# An antibody Fv against a DUF2007 domain, one substitution at a time

The target is a DUF2007 domain-containing protein from Chloroflexota, and the sequence used here may be a single domain of it.

Target sequence: MSWTYLITAPDQLIAEMWSELLSSYGVRARVRAGDTQSFLGVSAYPCRILVDEDDVDRAQELMKSELGVEFSDEP

The site is a mostly helical surface with adjoining loops. The binder is an antibody Fv, made of the variable domains of a heavy chain (HC) and a light chain (LC).

Starting design: VH: QVQLVQSGAEVKKPGASVKVSCKASGYNFKFNQTHWVRQAPGQGLEWMGWILPLFGKTNYAQKVQGRVTMTADTSTSTAYMDLRSLRSDDTAVYYCARYLYGLSLDVWGQGTTVTVSS VL: DIVMTQTPLSLSVTPGQPASISCKSSQSLLSSVGKNKLYWYLQKPGQPPQLLIYEASNRASGVPDRFSGSGSGTDFTLKISRVEAEDVGIYYCMQDLQDPLTFGQGTKVEIK

The predicted pose of the binder on its target:
């Protein structure tokens, strides 16, 4: 099992909600506090969500279908 | 298919309360916020608040804070908006809408007309 | 609260001609994760609003490619390359960067 970055949530409430969704489908997720740039001087701070590298594609499909989250950076 | 179906029109006197229902189907209601937005006759759209059923968490617009209660029943996938101490300027069409993080308010109910008149 | 200002408030367009609607926000709509949290809706007569454009520039499912959104930060534009009769209604911009969600005043688009 190797923890891999999935997505950055804009705040902790959203991160916990996404984590609970993934867990309800059997995808283990970890929520990590955002990087140091967002730590100071913000009212909400980003949280990173990590999943098993073997679950990344399934996690992305769930996030898209259930929450409308996009993972493409294509223009 | 994703659908939100609202309860029927209401006519109320000032000082009364109204409870509008919004039944969701075709998606995971528990994990998605339901927002309420109203539109007074001939006017624009005014956000009222949301509920996230997963945590039972709500957030209300300041203008209606103290008069509104939003609830959800996950067993029936139904959201409710209860607006108390009605005034004539609460006359509006009340919409519920599903919130998805990337798409925001992507699916809307058909609207419920609430008329407050003496 | 983030104030959303649309211009023009009314637009009368000859069929087949382009239309452009401006939306300006009182503060940047760029989120902490680099997304512009700006949305465009069309409310056709007698109907609820329907999503046209999400995150400033992405068309919602089923929205014709004659609709395009652009802009970043505080200045956003919705363009209709060739206005058709079915495009009549009131267009709203909306931000969901922060609560309360706020809408522009609306732009009424008519054919003529």
């Amino acid at each position: 099992m190797s923890w891999t970055y999935l997505i950055t949530a804009p705040d902790q409430l959203i991160a916990e909600m996404w984590s609970e969704l993934l867990s309800s489908y059997g995808v283990r997720a970890r929520v990590r506090a955002g990087d140091t740039q967002s730590f100071l001087g913000v009212s909400a701070y980003p949280c990173r969500i990590l999943v098993d590298e073997d679950d990344v594609d399934r996690a992305q499909e769930l996030m898209k279908s259930e929450l409308g989250v996009e993972f493409s950076d294509e223009p | 298919q994703v659908q939100l179906v609202q309860s029927g029109a209401e006519v109320k006197k000032p000082g009364a309360s109204v409870k509008v229902s919004c039944k969701a189907s075709g998606y995971n209601f528990k994990f998605n916020q339901t927002h309420w937005v109203r539109q007074a006759p001939g006017q624009g759209l005014e956000w009222m608040g949301w509920i996230l059923p997963l945590f039972g968490k709500t957030n209300y617009a300041q203008k209606v804070q103290g008069r509104v209660t939003m609830t959800a029943d996950t067993s029936t996938s139904t959201a409710y908006m209860d607006l108390r101490s009605l005034r004539s300027d609460d006359t509006a069409v009340y919409y519920c809408a599903r919130y998805l993080y990337g798409l925001s308010l992507d699916v809307w109910g058909q609207g419920t007309t609430v008329t407050v008149s003496s | 609260d983030i104030v959303m200002t649309q211009t023009p408030l009314s637009l009368s367009v000859t069929p087949g001609q382009p239309a452009s609607i401006s939306c300006k926000s009182s503060q940047s709509l760029l989120s902490s994760v680099g997304k512009n949290k700006l949305y465009w809706y069309l409310q056709k007569p007698g109907q609820p609003p329907q999503l046209l454009i999400y995150e400033a520039s992405n068309r919602a499912s089923g929205v014709p490619d004659r609709f395009s959104g652009s802009g970043s930060g505080t200045d956003f534009t919705l363009k209709i390359s060739r206005v058709e009769a079915e495009d009549v209604g009131i267009y709203y911009c909306m931000q969901d960067l922060q609560d309360p969600l706020t809408f522009g005043q609306g732009t009424k688009v008519e054919i003529k």

On the target, L13, I14, E16, M17, W18, E20, L21, S24 and Y25 form one helical stretch, and E66 and L67 belong to another. Loops supply P10, P46, G68 and E70. Binder residues carry an HC or LC label, and unlabelled residues are the target's. Numbering is sequential along each chain and follows no antibody scheme.

Every structure and binding outcome here is computed, with none measured by experiment. Each variant is made from the current lead, the best design so far, and compared with it.

## The heavy-chain loops at the helical face

HC F55E greatly weakens predicted binding to the target. In the starting design, this CDR-H2 phenylalanine rests against L13, E16 and M17. With glutamate there, the Fv cannot be placed reliably, so there are no new contacts to read. A likely cause is that the substitution removes a nonpolar ring and brings a negative charge near E16 and E20. The starting design remains the current lead.

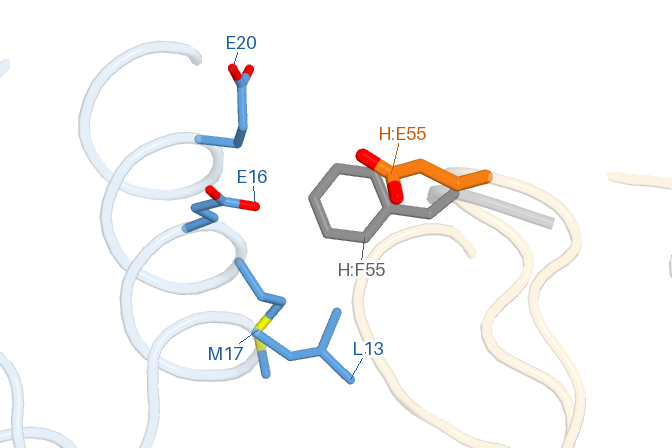
HC F55E is laid onto the earlier design's pose beside L13, E16, M17 and E20, with the old side chain gray, the new one orange and the target's residues blue. Each close-up shows one of several predicted models, with close polar atoms joined by dashes; the text goes by what most predictions agree on, which may be fewer bonds.

Predicted affinity after HC F31N is sharply reduced. The original ring, in CDR-H1, lies against E20 and L21, where it can cover both the leucine and the carbon stem of the glutamate. Asparagine is shorter and polar, and probably cannot cover the same surface. The variant has no dependable bound model and is set aside.

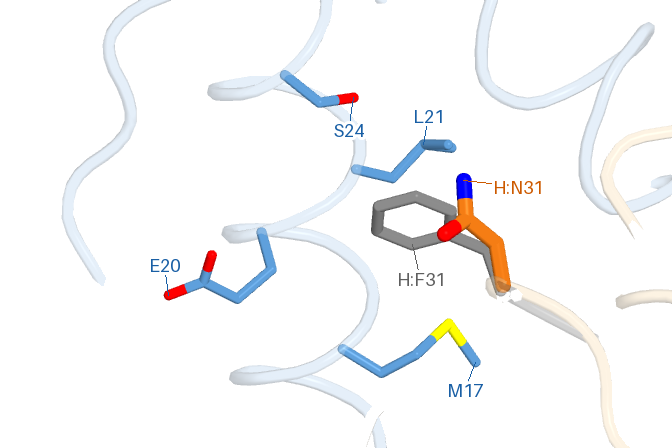
HC F31N is overlaid on the earlier pose, with target M17, E20, L21 and S24.

With HC Y101H, the binder is expected to hold the target far less firmly. This CDR-H3 tyrosine touches P10, W18 and V69, while its backbone hydrogen-bonds to the backbone of L67. Histidine could in principle make the same backbone bond, yet the variant finds no convincing placement. That suggests the larger, less polar tyrosine ring matters against proline and tryptophan, and the tyrosine stays.

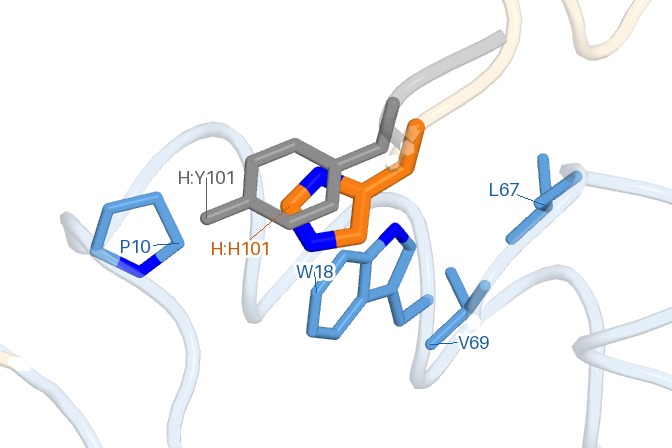
HC Y101H is overlaid on the earlier pose, with target P10, W18, L67 and V69.

HC F31A severely weakens modelled binding. Alanine removes the ring that meets E20 and L21 without adding a polar group, and again the complex is too uncertain to interpret. The polarity of asparagine is therefore unlikely to be the whole problem at this position, which seems to need bulk as well.

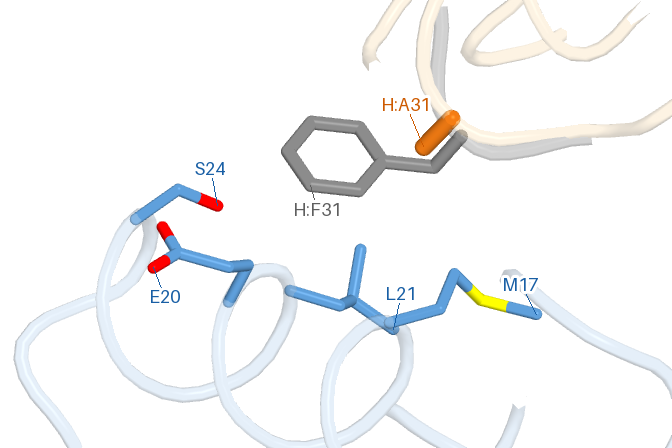
HC F31A is shown on the earlier pose, near target M17, E20, L21 and S24.

Computed affinity after HC F55Y is improved. Where phenylalanine touches L13, E16 and M17, tyrosine leans against E20 and forms a hydrogen bond with it. Tyrosine keeps the aromatic ring and adds a hydroxyl that can donate to a carboxylate, which plausibly suits this acidic edge in a way glutamate cannot. This variant becomes the current lead.

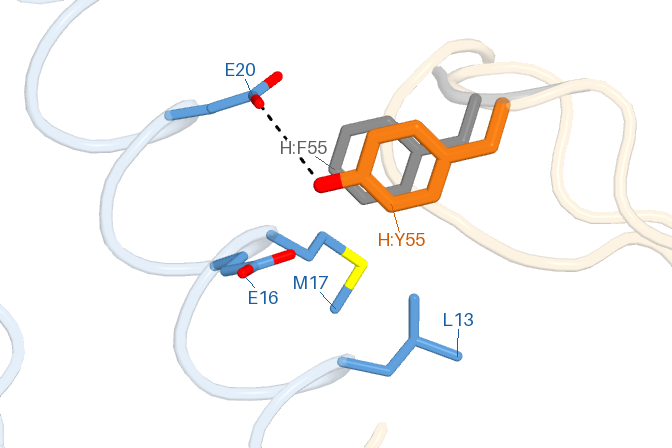
HC F55Y is shown with target L13, E16, M17 and E20.

With HC F31E, the binder is predicted to grip the target much less firmly. The ring against E20 and L21 is removed, and no trustworthy arrangement of the complex emerges. Repulsion from E20 may add to the cost, but the neutral replacements also fare very badly, so loss of the ring is the simpler explanation.

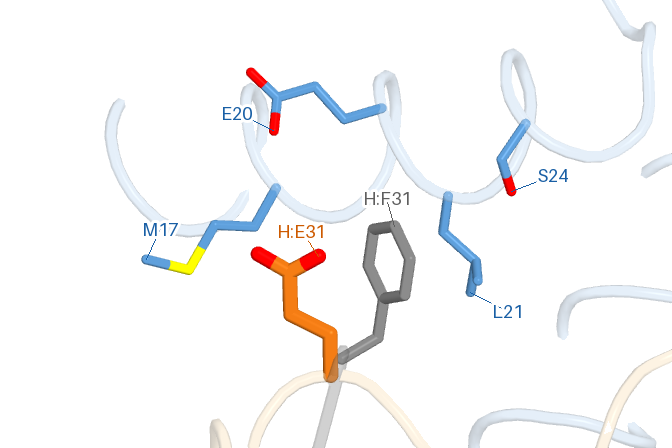
HC F31E is shown with target M17, E20, L21 and S24.

## CDR-H1 between I14 and E66

HC Q33F strengthens predicted binding. Glutamine makes no consistent contact with the target, whereas phenylalanine reaches I14, and covering that nonpolar side chain is a reasonable source of the gain. The improvement comes even though HC L52 loses its contact with M17 and HC G102 loses a backbone hydrogen bond to L67. The current lead now carries HC Q33F and HC F55Y.

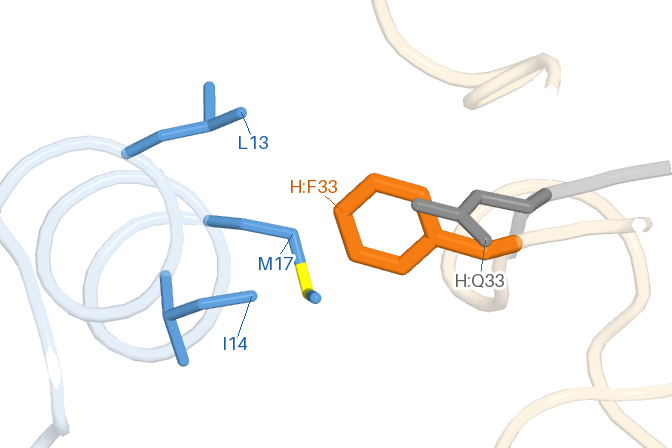
HC Q33F is shown with target L13, I14 and M17.

Modelled affinity after HC N32Y is reduced. Asparagine hydrogen-bonds to the backbone of E66. Tyrosine keeps such a bond, adds another to E66 and lies against E66 and L67. Elsewhere, HC F33 and HC L52 gain contact with M17, and HC L103 with G68. These contacts do not explain the decline, a reminder that a busier interface need not be a better one. The substitution is dropped.

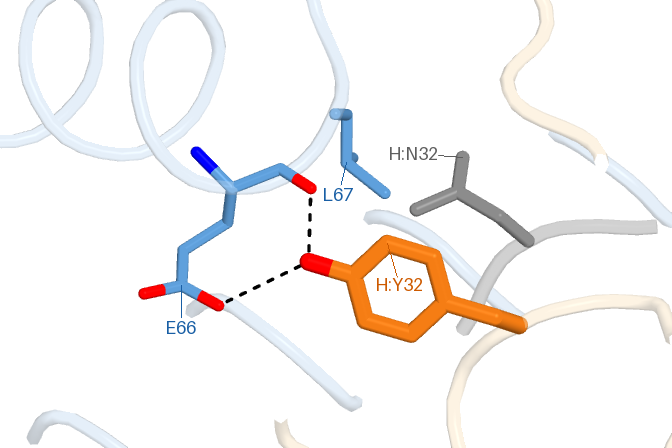
HC N32Y is shown with target E66 and L67.

## Around L13, M17 and L67

With HC W50F, the binder is expected to hold the target about as firmly as before. The CDR-H2 tryptophan only grazes L13, and the smaller phenylalanine makes no lasting contact. There appears to be little at stake in exchanging these rings, and the current lead keeps its tryptophan.

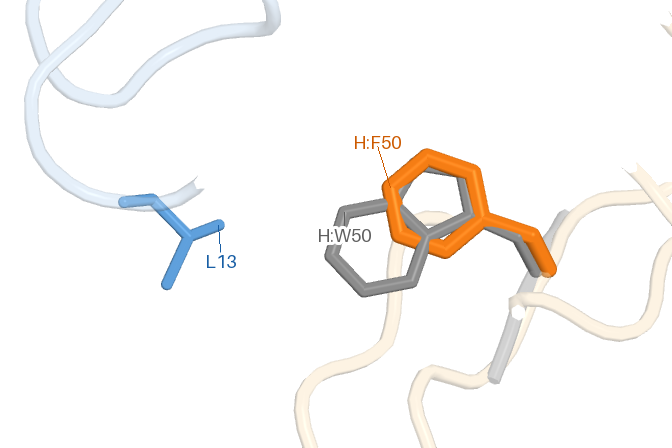
HC W50F is shown with target L13.

HC L100D leaves predicted binding essentially unchanged. The CDR-H3 leucine sits against L67 and G68, which aspartate only brushes. HC Y101 also loses contact with P10, and LC S32 with P46. In return, HC Y55 touches M17 and hydrogen-bonds to its backbone, and the backbones of HC G102 and G68 form a hydrogen bond. The gains may offset the losses, and the substitution is not carried forward.

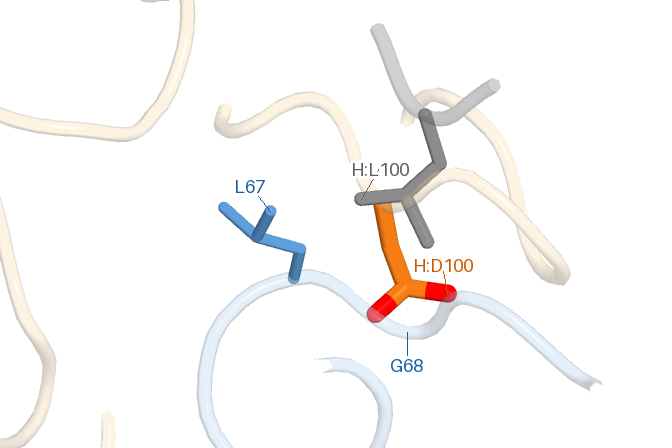
HC L100D is shown with target L67 and G68.

Computed affinity after HC L52F is greatly reduced. In the current lead, this CDR-H2 leucine makes only light contact with L13 and M17, which might suggest room for something larger. With phenylalanine, however, the binding mode becomes uncertain. The rigid ring may crowd the helix or neighbouring binder residues, since light contact does not guarantee free space.

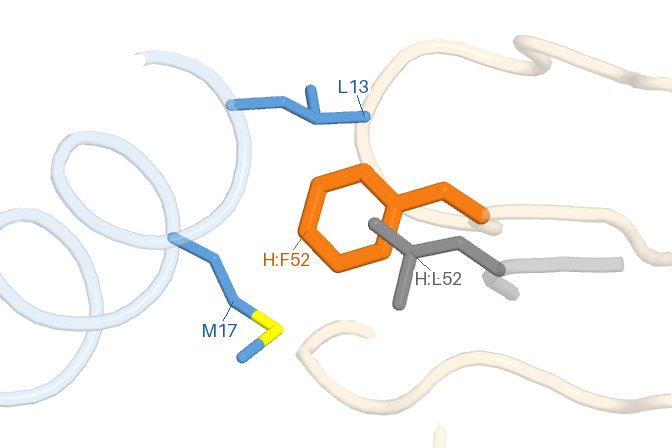
HC L52F is shown with target L13 and M17.

With HC L54N, the modelled binder holds the target far less firmly. This CDR-H2 leucine rests on M17. Asparagine trades that contact for a hydrogen bond to E20, while HC L52 picks up contact with M17. The trade is probably poor because an amide and a carboxylate must give up bonds to water in order to pair, whereas leucine and methionine benefit from shielding each other. Leucine is retained.

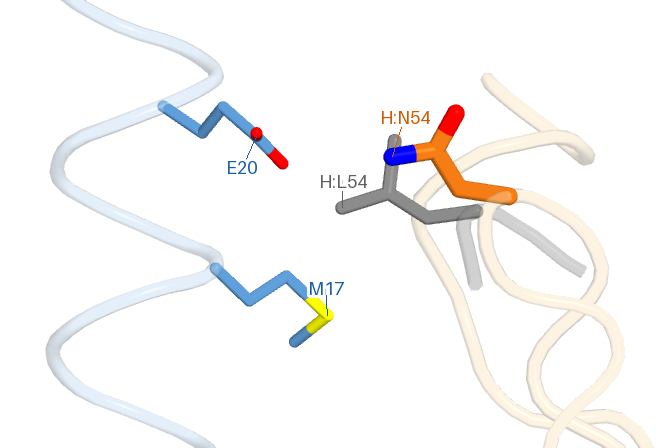
HC L54N is shown with target M17 and E20.

HC F33M weakens predicted binding. Methionine does not maintain the ring's contact with I14 or settle on any other target residue, and a new contact between HC L52 and M17 does not make up the difference. Nonpolar character alone seems insufficient here. A broad, rigid ring may reach I14 more steadily than flexible methionine or glutamine, so phenylalanine stays.

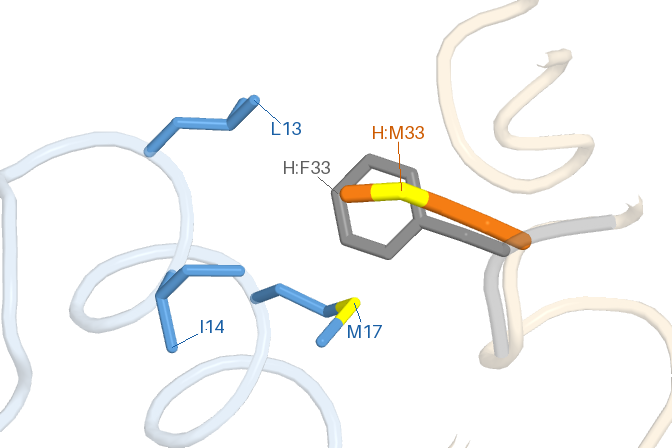
HC F33M is shown with target L13, I14 and M17.

## The light chain beside E70

Predicted affinity after LC Y54N is about the same. This framework tyrosine only skims E70, and the shorter asparagine has no regular contact with the target. Such a marginal contact apparently contributes little in this design. The current lead is unchanged.

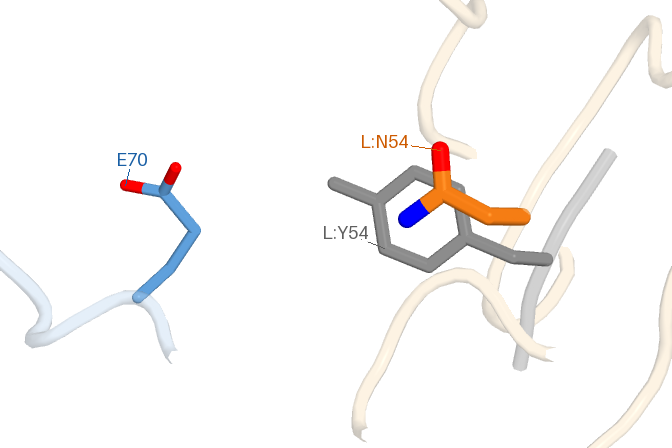
LC Y54N is shown with target E70.

## CDR-H1 along L21, Y25 and E66

With HC N28K, the binder is expected to hold the target less firmly. Asparagine hydrogen-bonds to E66. Lysine might seem a natural partner for that glutamate, but in the model it lies against Y25 instead. HC N32 also loses its bond to the E66 backbone and LC S32 its contact with P46, although HC L52 gains M17. Losing the links to E66 may contribute to the decline, and the variant is not kept.

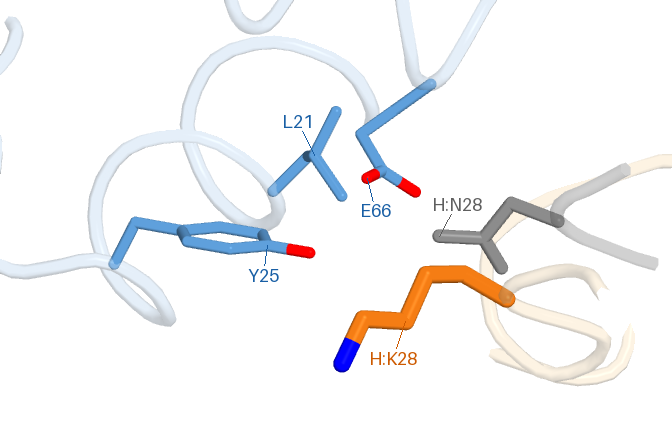
HC N28K is shown with target L21, Y25 and E66.

HC F31V greatly weakens computed binding. In the current lead, the ring spans M17, E20 and L21, whereas the valine variant gives no reliable complex. Valine is nonpolar but short and branched close to the backbone. Together with alanine, asparagine and glutamate, it points to a need for the reach and breadth of phenylalanine.

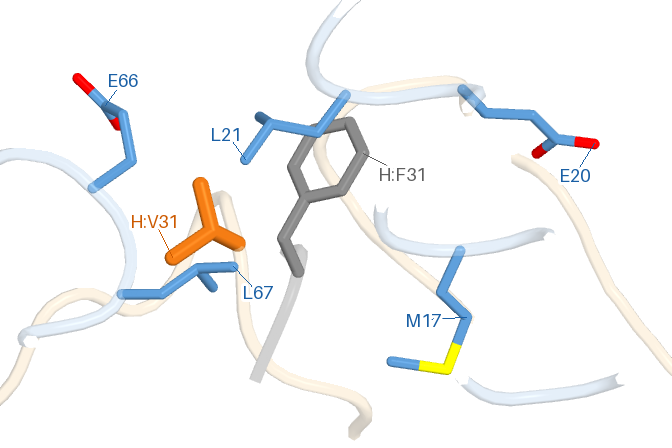
HC F31V is shown with target M17, E20, L21, E66 and L67.

Modelled affinity after HC N32P is improved. Proline gives up the hydrogen bond to the E66 backbone and only brushes L67, while HC L52 settles against L13 and M17. Because proline restricts the backbone, it may hold CDR-H1 in a shape that suits the flanking HC F31 and HC F33. If loop shape matters more here than direct contact, that would also fit the poorer result with tyrosine. This variant becomes the current lead.

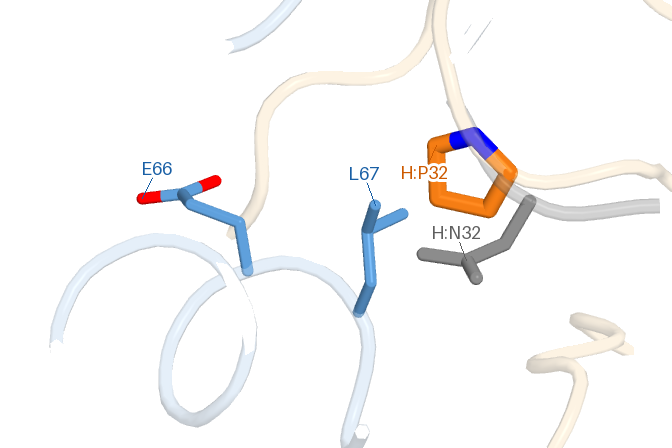
HC N32P is shown with target E66 and L67.

With HC N28W, the binder is predicted to hold the target much less firmly. The asparagine now only grazes Y25 and E66, yet replacing it with tryptophan leaves the Fv without a credible placement. Lost contacts hardly account for so large a drop. Since lysine also does worse, the position may tolerate large side chains poorly, or asparagine may support the loop's shape.

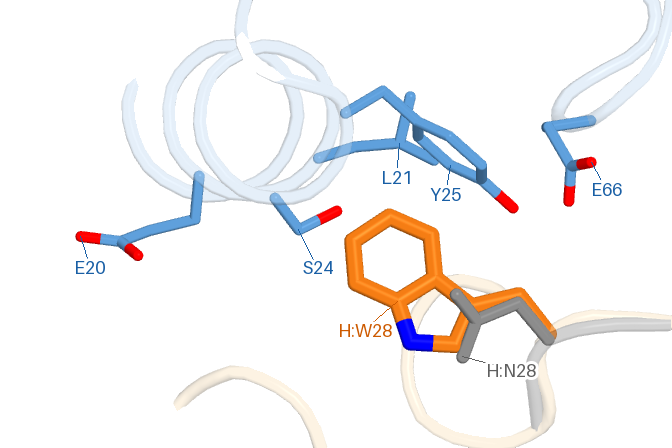
HC N28W is overlaid on the earlier pose, with target E20, L21, S24, Y25 and E66.

## The interface as a whole

The best design of the series carries HC N32P, HC Q33F and HC F55Y, with the light chain unchanged. Its predicted binding is far better than that of the starting design, and its interface is modelled with moderate confidence.

Final design: VH: QVQLVQSGAEVKKPGASVKVSCKASGYNFKFPFTHWVRQAPGQGLEWMGWILPLYGKTNYAQKVQGRVTMTADTSTSTAYMDLRSLRSDDTAVYYCARYLYGLSLDVWGQGTTVTVSS VL: DIVMTQTPLSLSVTPGQPASISCKSSQSLLSSVGKNKLYWYLQKPGQPPQLLIYEASNRASGVPDRFSGSGSGTDFTLKISRVEAEDVGIYYCMQDLQDPLTFGQGTKVEIK

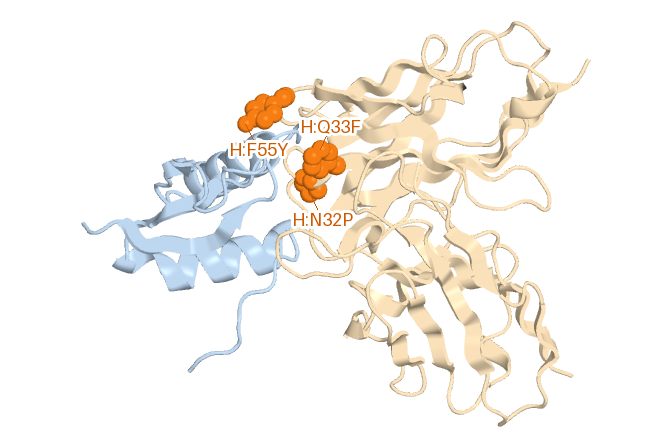
The final complex is shown with the target in pale blue, the binder in pale orange and the side chains that differ from the start as orange spheres.

The predictions favor a binder that covers the target's helical face with well-fitted nonpolar and aromatic side chains. In CDR-H1, this means HC F31 across M17, E20 and L21, and HC F33 against L13 and I14, with proline between them. In CDR-H2, it means HC L52 against L13 and M17, and HC L54 against M17 and E20. In CDR-H3, HC Y101 covers P10 and W18.

Tyrosine is the best of the residues tried at HC 55. In the final model it joins HC K57 against L13 and no longer shows its hydrogen bond to E20, so that bond should not be treated as a requirement. HC L100 touches L67 and LC Y54 now hydrogen-bonds to E70, but both, like HC W50, tolerate the substitution tried in an earlier lead.

The predictions argue against shrinking the ring at HC 31, placing glutamate at HC 31 or HC 55, and enlarging HC L52 or HC N28. They also disfavor methionine at HC 33, histidine at HC 101 and exchanging the nonpolar contact of HC L54 for a hydrogen bond. On this surface, they tend to reward side chains of fitting size and shape more than extra contacts.